Fitting an antibody to a charged loop of STARD7

A charged side chain that enters an interface gives up contact with water, so a binder must offer it polar partners as well as room. This site on human StAR-related lipid transfer protein 7 (STARD7) poses that problem with an aspartate and two lysines in a row, flanked by nonpolar strand residues and a neighboring helix. The binder is an antibody Fv. All structures and binding outcomes here are computational estimates, and none has been measured.

Target sequence: FQSSGVQHHPPEPKAQTEGNEDSEGKEQRWEMVMDKKHFKLWRRPITGTHLYQYRVFGTYTDVTPRQFFNVQLDTEYRKKWDALVIKLEVIERDVVSGSEVLHWVTHFPYPMYSRDYVYVRRYSVDQENNMMVLVSRAVEHPSVPESPEFVRVRSYESQMVIRPHKSFDENGFDYLLTYSDNPQTVFPRYCVSWMVSSGMPDFLEKLHMATLKAKN

Starting Fv: VH: QVQLQESGPGLVKPSETLSLTCTVSGGSISRHIWTWIRQPPGKGLEWIGYIEVSGTTRYNPSLKSRATISVDTSKNQFSLKLSSVTAADTAVYYCAREGRSSTWDYFDSWGQGTLVTVSS VL: AIQMTQSPSSLSASVGDRVTITCRASQDIWNLLSWYQQKPGKAPKLLIYKASSLQSGVPSRFAGRGSGTDFTLTISSLQPEDFATYYCLQDQNYPWTFGQGTKVEIK

In silico complex, binder last:
């Protein structure tokens, strides 16, 4: 399981292409698209597509890292605070490895069909490196075949690393989220713009508010 | 219902320090981000900077070397000091509150403003 | 810093007129724009945030549109209390910057 490097200041992604070069070897660079009070958002092109990988560096001082971590794991609670979720179920849990397979069905902007994801997630609290990690990746699972009702997303990855300012049970932490998604079908350019203008910011806002509410 | 009120000297001599205080009533200063904005007479608005109750600040780069924003939670106040002022610093100074969104930044409450004139 | 250019700098209009004010950003700011109304001797008042979201208590005759670099504020039927100066503000990237203002005057 991979951990990201520790920095003493807000991380800026390197301009170098870390395995993301076009066919001519040109660098794919991170572009900062937002610099907000509680987070910075970058994106870089995924070679051969009109899609982007996204990176968020965020900070909260009013909730604990453990609260923030746990809210993301609670599938029933997510259905209450994330209005885009149609379905979110744990299909399989491997107690030995701690891995879970989930089926996630979510709205996309009109007029796109809803998408579904089958993904494995792993999560851990790493006491020695003082971080919490949440990693997800698209997989196939025999119990969840494709359905004509939804567009199956086959290329999806997400990684979040949470670092406390003090401890996991005191307010204050930084997080780094890296996210990429390739829905495989025609993905209109207005949906790419929506991800920056509404999709990612709305998700981060609702996650923060949900964490505050769970704290009480 | 949150109300903001600027106070401080209306006249400051060149090269001195402009010092203003914003008093917040009808709400706690500990729950929002607090901002200073200025408007030279007959001209547009300029964002100066903000403070969170944690002490975190951010400043307009054009003023960063001269501006200091601070918060006093016991008095429910936040303040601006602007050093080495010139006539170009003559303006109406506003304090403002940001909305409670963690992702969008807009000013949902403003003080009535106070004119500060820099003159010999 | 992101430059915000408003147009026109001033306009004259009659009660009942439809008025449109534009704001142009020097770079893509997505929907990270707000509109403010300022009457003489008064502080600005928030009208619109997120390019098109109406602030509570603001009349529905105010509408914001746009994304990217080009934005508009429209007043569908101008009222006597709408004669004021209007400012846009971008919040995509620091420093946050305002447009120069558009003064709406009675004809």
């Amino acid at each position: 399981f991979q951990s990201s490097g520790v920095q003493h200041h807000p991380p800026e992604p390197k301009a170098q292409t870390e395995g993301n070069e076009d066919s001519e070897g040109k660098e794919q660079r991170w572009e900062m698209v937002m610099d907000k009070k509680h987070f910075k958002l970058w994106r870089r092109p995924i070679t051969g597509t009109h899609l982007y990988q996204y990176r968020v560096f965020g900070t909260y001082t009013d909730v604990t890292p453990r609260q923030f971590f746990n809210v993301q794991l609670d599938t029933e609670y997510r259905k209450k605070w994330d209005a885009l979720v149609i379905k979110l179920e744990v299909i399989e849990r491997d107690v030995v490895s701690g891995s879970e397979v989930l089926h996630w069905v979510t709205h996309f902007p009109y007029p796109m069909y809803s998408r579904d994801y089958v993904y494995v997630r792993r999560y851990s609290v790493d006491q020695e490196n003082n971080m919490m990690v949440l990693v997800s990746r698209a997989v196939e699972h025999p119990s969840v075949p494709e359905s004509p009702e939804f567009v199956r997303v086959r290329s999806y990855e997400s990684q979040m690393v949470i670092r406390p300012h003090k401890s996991f049970d005191e307010n204050g932490f930084d997080y780094l989220l890296t996210y990429s998604d390739n829905p495989q079908t025609v993905f209109p350019r207005y949906c790419v713009s929506w991800m920056v203008s509404s999709g990612m910011p709305d998700f981060l806002e609702k996650l923060h508010m949900a964490t505050l509410k769970a704290k009480n | 219902q949150v109300q903001l009120q600027e106070s401080g000297p209306g006249l400051v001599k060149p090269s001195e320090t402009l010092s203003l205080t914003c008093t917040v009533s009808g709400g706690s200063i500990s729950r929002h981000i607090w901002t200073w904005i200025r408007q030279p007479p007959g001209k547009g608005l300029e964002w100066i900077g903000y403070i969170e109750v944690s002490g975190t600040t951010r400043y307009n780069p054009s003023l960063k070397s001269r501006a200091t924003i601070s918060v006093d939670t016991s008095k429910n106040q936040f303040s601006l000091k602007l050093s080495s002022v010139t006539a170009a610093d003559t303006a109406v100074y506003y304090c403002a509150r940001e909305g409670r969104s963690s992702t969008w930044d807009y000013f949902d409450s403003w003080g009535q403003g106070t004119l500060v004139t820099v003159s010999s | 810093a992101i430059q915000m250019t408003q147009s026109p700098s001033s306009l004259s209009a009659s009660v009942g007129d439809r008025v449109t004010i534009t704001c142009r950003a020097s770079q893509d700011i997505w929907n990270l724009l707000s509109w403010y109304q300022q009457k003489p001797g008064k502080a600005p008042k928030l009208l619109i945030y997120k390019a098109s979201s109406l602030q509570s208590g603001v009349p529905s005759r105010f509408a914001g549109r746009g994304s990217g670099t080009d934005f508009t504020l429209t007043i569908s039927s101008l009222q006597p209390e709408d004669f004021a100066t209007y400012y846009c503000l971008q919040d995509q990237n620091y420093p946050w910057t305002f447009g120069q203002g558009t003064k709406v005057e009675i004809k």

Numbering runs sequentially along each chain, without an antibody numbering scheme. Antibody residues are marked heavy-chain or light-chain, and all others belong to the target. Each variant is compared with the parent, the best design so far.

Variant 1. The edit is N to Y at light-chain position 31, and the result is predicted to be a far looser binder than the parent. The asparagine rests against S197 and hydrogen-bonds to its backbone. A bulky ring may not fit so close to the helix, but the variant cannot be placed reliably, so the cause is uncertain. The asparagine stays.

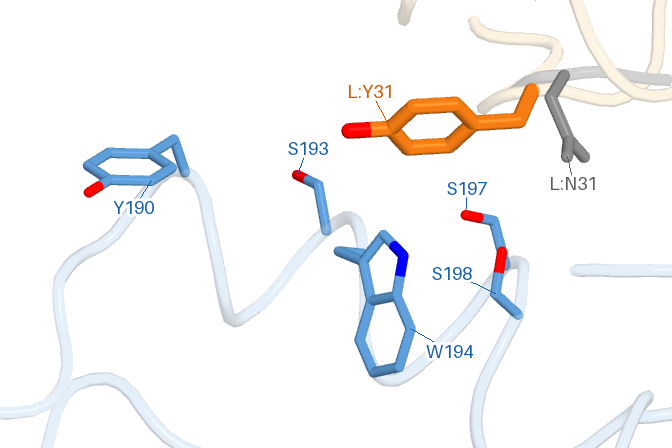
Light-chain N to Y at position 31, with the old side chain gray, the new one orange, and target residues including S193, W194 and S197 blue. Dashes in these pictures mark polar contacts in a single prediction; some don't hold up in repeat predictions, and the text doesn't count them.

Variant 2. The verdict on I to Q at heavy-chain position 33 is that predicted binding is probably poorer. Both side chains lie against K37. Although heavy-chain Y50 and E98 gain packing on that lysine, the longer, polar glutamine may be awkward to accommodate beside it. The parent is unchanged.

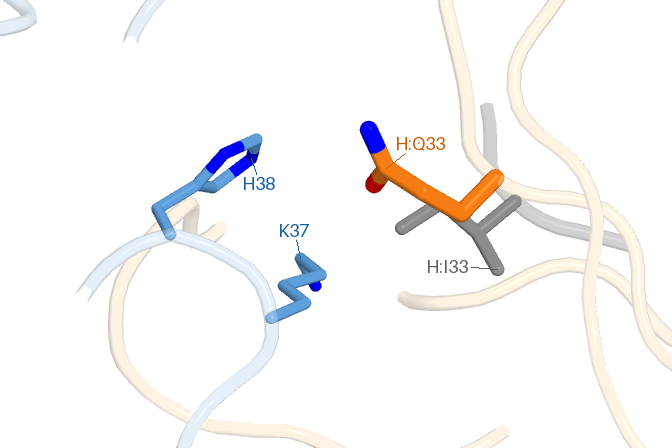
Heavy-chain I to Q at position 33, with target K37 and H38.

Variant 3. With I to S at heavy-chain position 33, the modelled antibody appears to bind far more tightly. Serine only grazes K37, while heavy-chain Y50 settles against the lysine and heavy-chain S54 against T61. Those gains also occur with glutamine, so they cannot alone explain the result. More plausibly, a small polar residue leaves K37 room among its acidic partners, heavy-chain E98 and D105. This variant becomes the parent.

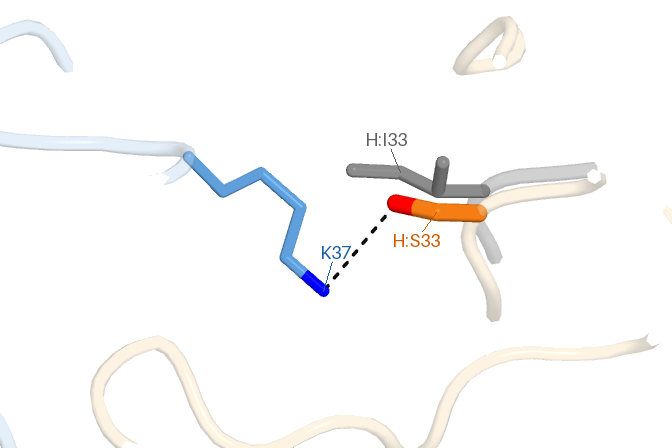
Heavy-chain I to S at position 33, with target K37.

Variant 4. On changing L to T at light-chain position 32, computed binding holds about steady. Leucine leans on M34, whereas threonine scarcely reaches M34 or K36. New contacts elsewhere, including a hydrogen bond from heavy-chain D105 to the K37 backbone, may offset the loss. The edit is not kept.

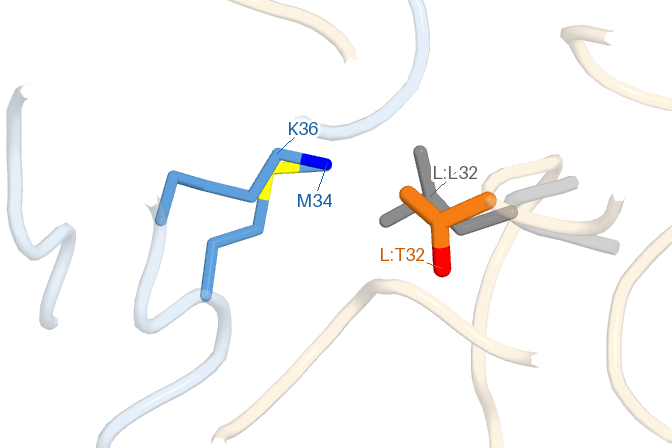
Light-chain L to T at position 32, with target M34 and K36.

Variant 5. Here the edit is R to S at heavy-chain position 58, and the expected result is a much weaker binder. Arginine forms a salt bridge with D35, despite lying near the like charge of K40. Serine has neither the charge nor the reach to replace it, a likely explanation, although no dependable bound structure emerges. The arginine stays.

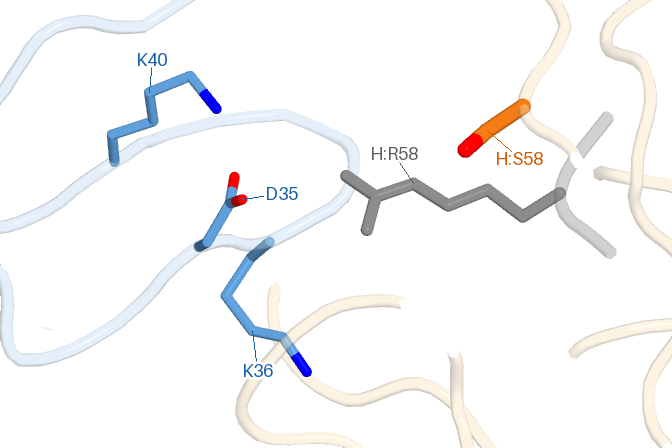
Heavy-chain R to S at position 58, with target D35, K36 and K40.

Variant 6. For S to R at heavy-chain position 102, the prediction is poorer binding. Serine sits against H38. Arginine keeps that contact and adds a hydrogen bond to H38, packing on H208 and a salt bridge with D62. However, heavy-chain S101 loses its backbone hydrogen bond to K37, and heavy-chain S54 leaves T61. Accommodating the long side chain may cost more than its contacts repay, and the parent stands.

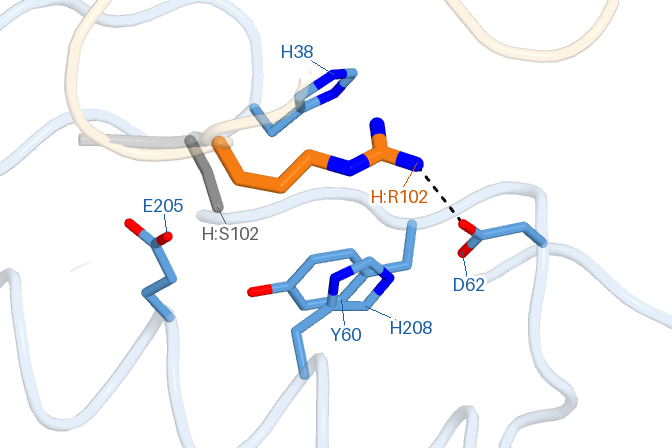
Heavy-chain S to R at position 102, with target residues including H38, D62 and H208.

Variant 7. With R to L at heavy-chain position 58, the antibody is predicted to bind far less tightly. Again the complex cannot be modelled with confidence. Since neither a small polar residue nor a larger hydrophobic one substitutes for arginine, its pairing with D35 is probably what matters. The edit is discarded.

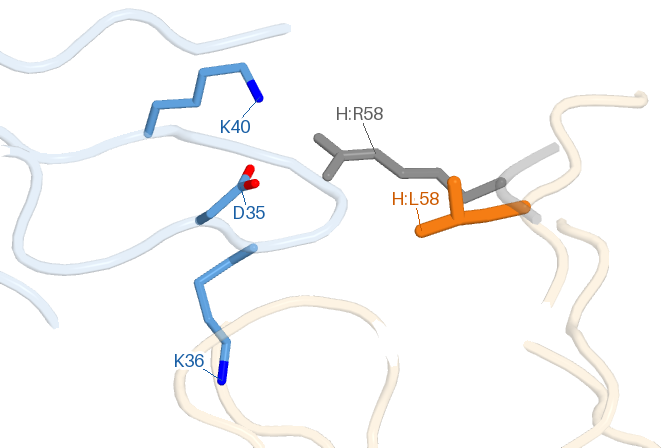
Heavy-chain R to L at position 58, with target D35, K36 and K40.

Variant 8. On changing L to G at light-chain position 32, modelled affinity rises. Glycine gives up the packing on M34 and makes no lasting target contact. Instead, light-chain Q92 meets M34 and hydrogen-bonds to K36, and light-chain N93 bonds to the D35 backbone, although heavy-chain D105 loses its salt bridge with K36. Removing the side chain may permit a resettling that merely shortening it to threonine does not. The glycine is carried forward.

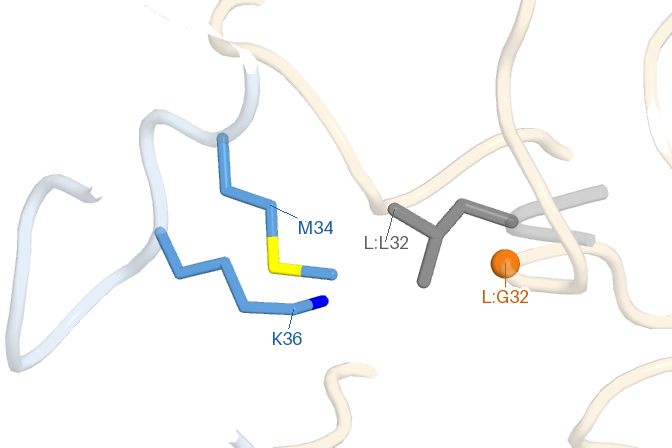
Light-chain L to G at position 32, with target M34 and K36.

Variant 9. The edit S to H at heavy-chain position 102 gives a binder predicted to be looser than the parent. In this parent, serine touches H208 and hydrogen-bonds to it. Histidine lies against H38 and H208 but lacks that bond, and neighboring heavy-chain T103 loses its backbone hydrogen bond to K36. As with arginine, bulk seems to disturb the surrounding loop. Serine is retained.

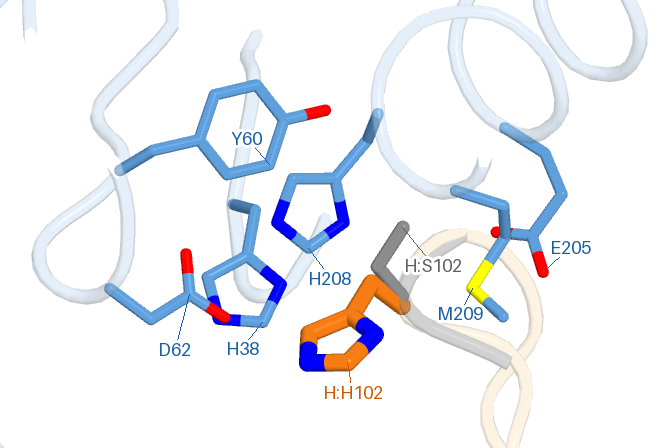
Heavy-chain S to H at position 102, with target residues including H38, E205 and H208.

Variant 10. The computed outcome of S to V at heavy-chain position 102 is essentially unchanged binding. Valine cannot make serine's side-chain hydrogen bond to H208, but it nestles among H38, Y60 and H208 while its backbone bonds to H38 and E205. A compact residue can apparently trade a polar contact for packing. The parent keeps serine.

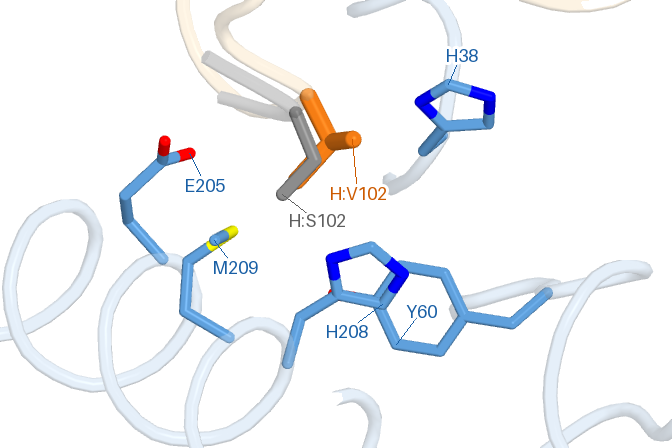
Heavy-chain S to V at position 102, with target residues including H38, Y60 and H208.

Variant 11. With Q to N at light-chain position 92, the antibody appears in the model to bind more tightly. The amide, now one carbon closer to the main chain, exchanges contacts with M34 and K36 for a hydrogen bond to the V33 backbone. The main-chain bond with D35 persists, and light-chain W30 takes up packing on M34. The shorter reach seems to suit this strand, and the variant becomes the parent.

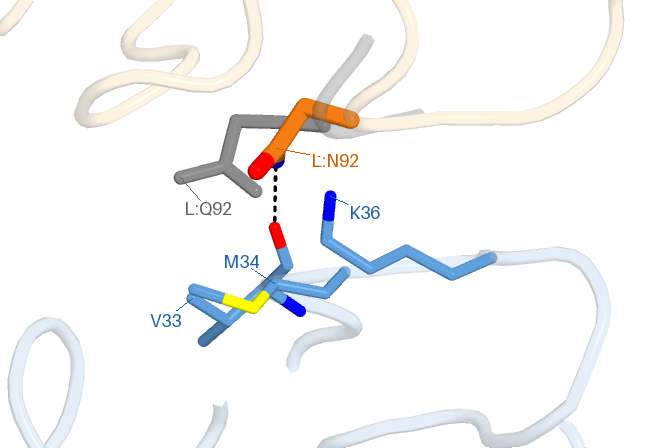
Light-chain Q to N at position 92, with target V33, M34 and K36.

Variant 12. On changing W to H at heavy-chain position 104, predicted affinity drops. Tryptophan covers P201 and D202 on the helix, whereas histidine merely brushes K36. Heavy-chain S102 also loses its hold on E205 and H208, suggesting that the broad indole steadies the loop against the helix. Tryptophan stays.

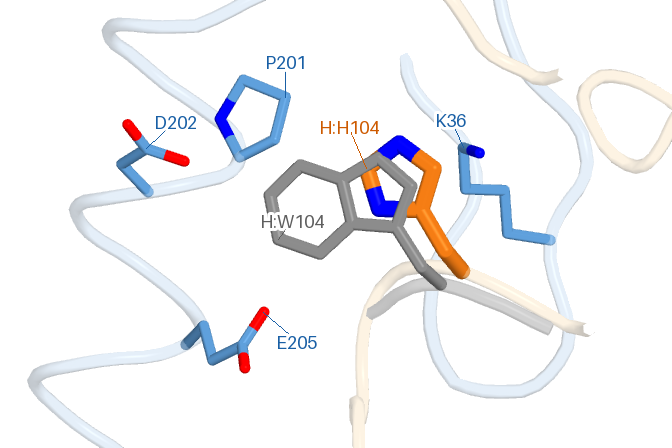
Heavy-chain W to H at position 104, with target K36, P201, D202 and E205.

Variant 13. The edit is N to M at light-chain position 92, and the resulting antibody is expected to bind more loosely. Methionine keeps the main-chain bond with D35 and lies against M34, but has no amide to bond with the V33 backbone. Heavy-chain packing on T61, D202 and K37 also diminishes. The new nonpolar contact seems insufficient compensation, and asparagine is retained.

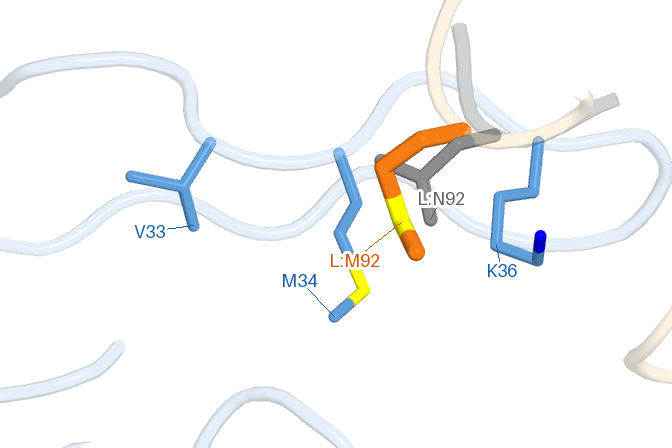
Light-chain N to M at position 92, with target V33, M34 and K36.

Variant 14. For N to Y at light-chain position 93, the prediction is little change in binding. Asparagine only skims V33, M34 and D35, while tyrosine spreads over M32, V33 and M34 and hydrogen-bonds to the backbone of the first two. These gains may be cancelled as light-chain W30 leaves M34 and heavy-chain W104 leaves D202. The edit is not adopted.

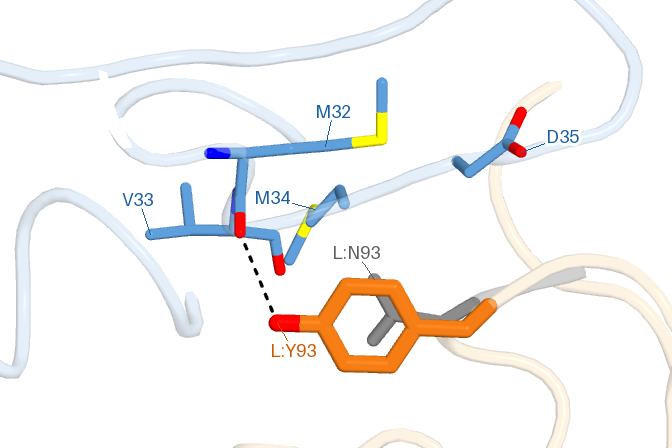
Light-chain N to Y at position 93, with target M32, V33, M34 and D35.

The best design is variant 11, which combines heavy-chain S33 with light-chain G32 and N92. Its interface is modelled with confidence, and it is predicted to bind far more tightly than the starting antibody.

Final Fv: VH: QVQLQESGPGLVKPSETLSLTCTVSGGSISRHSWTWIRQPPGKGLEWIGYIEVSGTTRYNPSLKSRATISVDTSKNQFSLKLSSVTAADTAVYYCAREGRSSTWDYFDSWGQGTLVTVSS VL: AIQMTQSPSSLSASVGDRVTITCRASQDIWNGLSWYQQKPGKAPKLLIYKASSLQSGVPSRFAGRGSGTDFTLTISSLQPEDFATYYCLQDNNYPWTFGQGTKVEIK

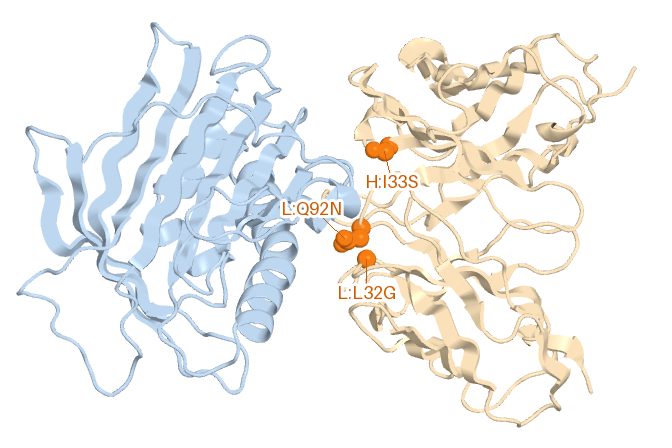
The final complex, with the target pale blue, the antibody pale orange, and side chains that differ from the start as orange spheres.

Against this site, the predictions favor complementary charges: heavy-chain R58 for D35, light-chain D91 for K36, and heavy-chain E98 and D105 for K37, though only the arginine is probed by edits. They also favor room around the lysines, with glycine at light-chain position 32 and serine at heavy-chain position 33, which hydrogen-bonds to K37 in the final model. The helix is best met by tryptophan at heavy-chain position 104 and a compact serine or valine at heavy-chain position 102, and the strand backbone by asparagine at light-chain position 92. The predictions argue against removing that arginine, shrinking that tryptophan, placing methionine at light-chain position 92, or introducing large side chains at heavy-chain position 102 or light-chain position 31.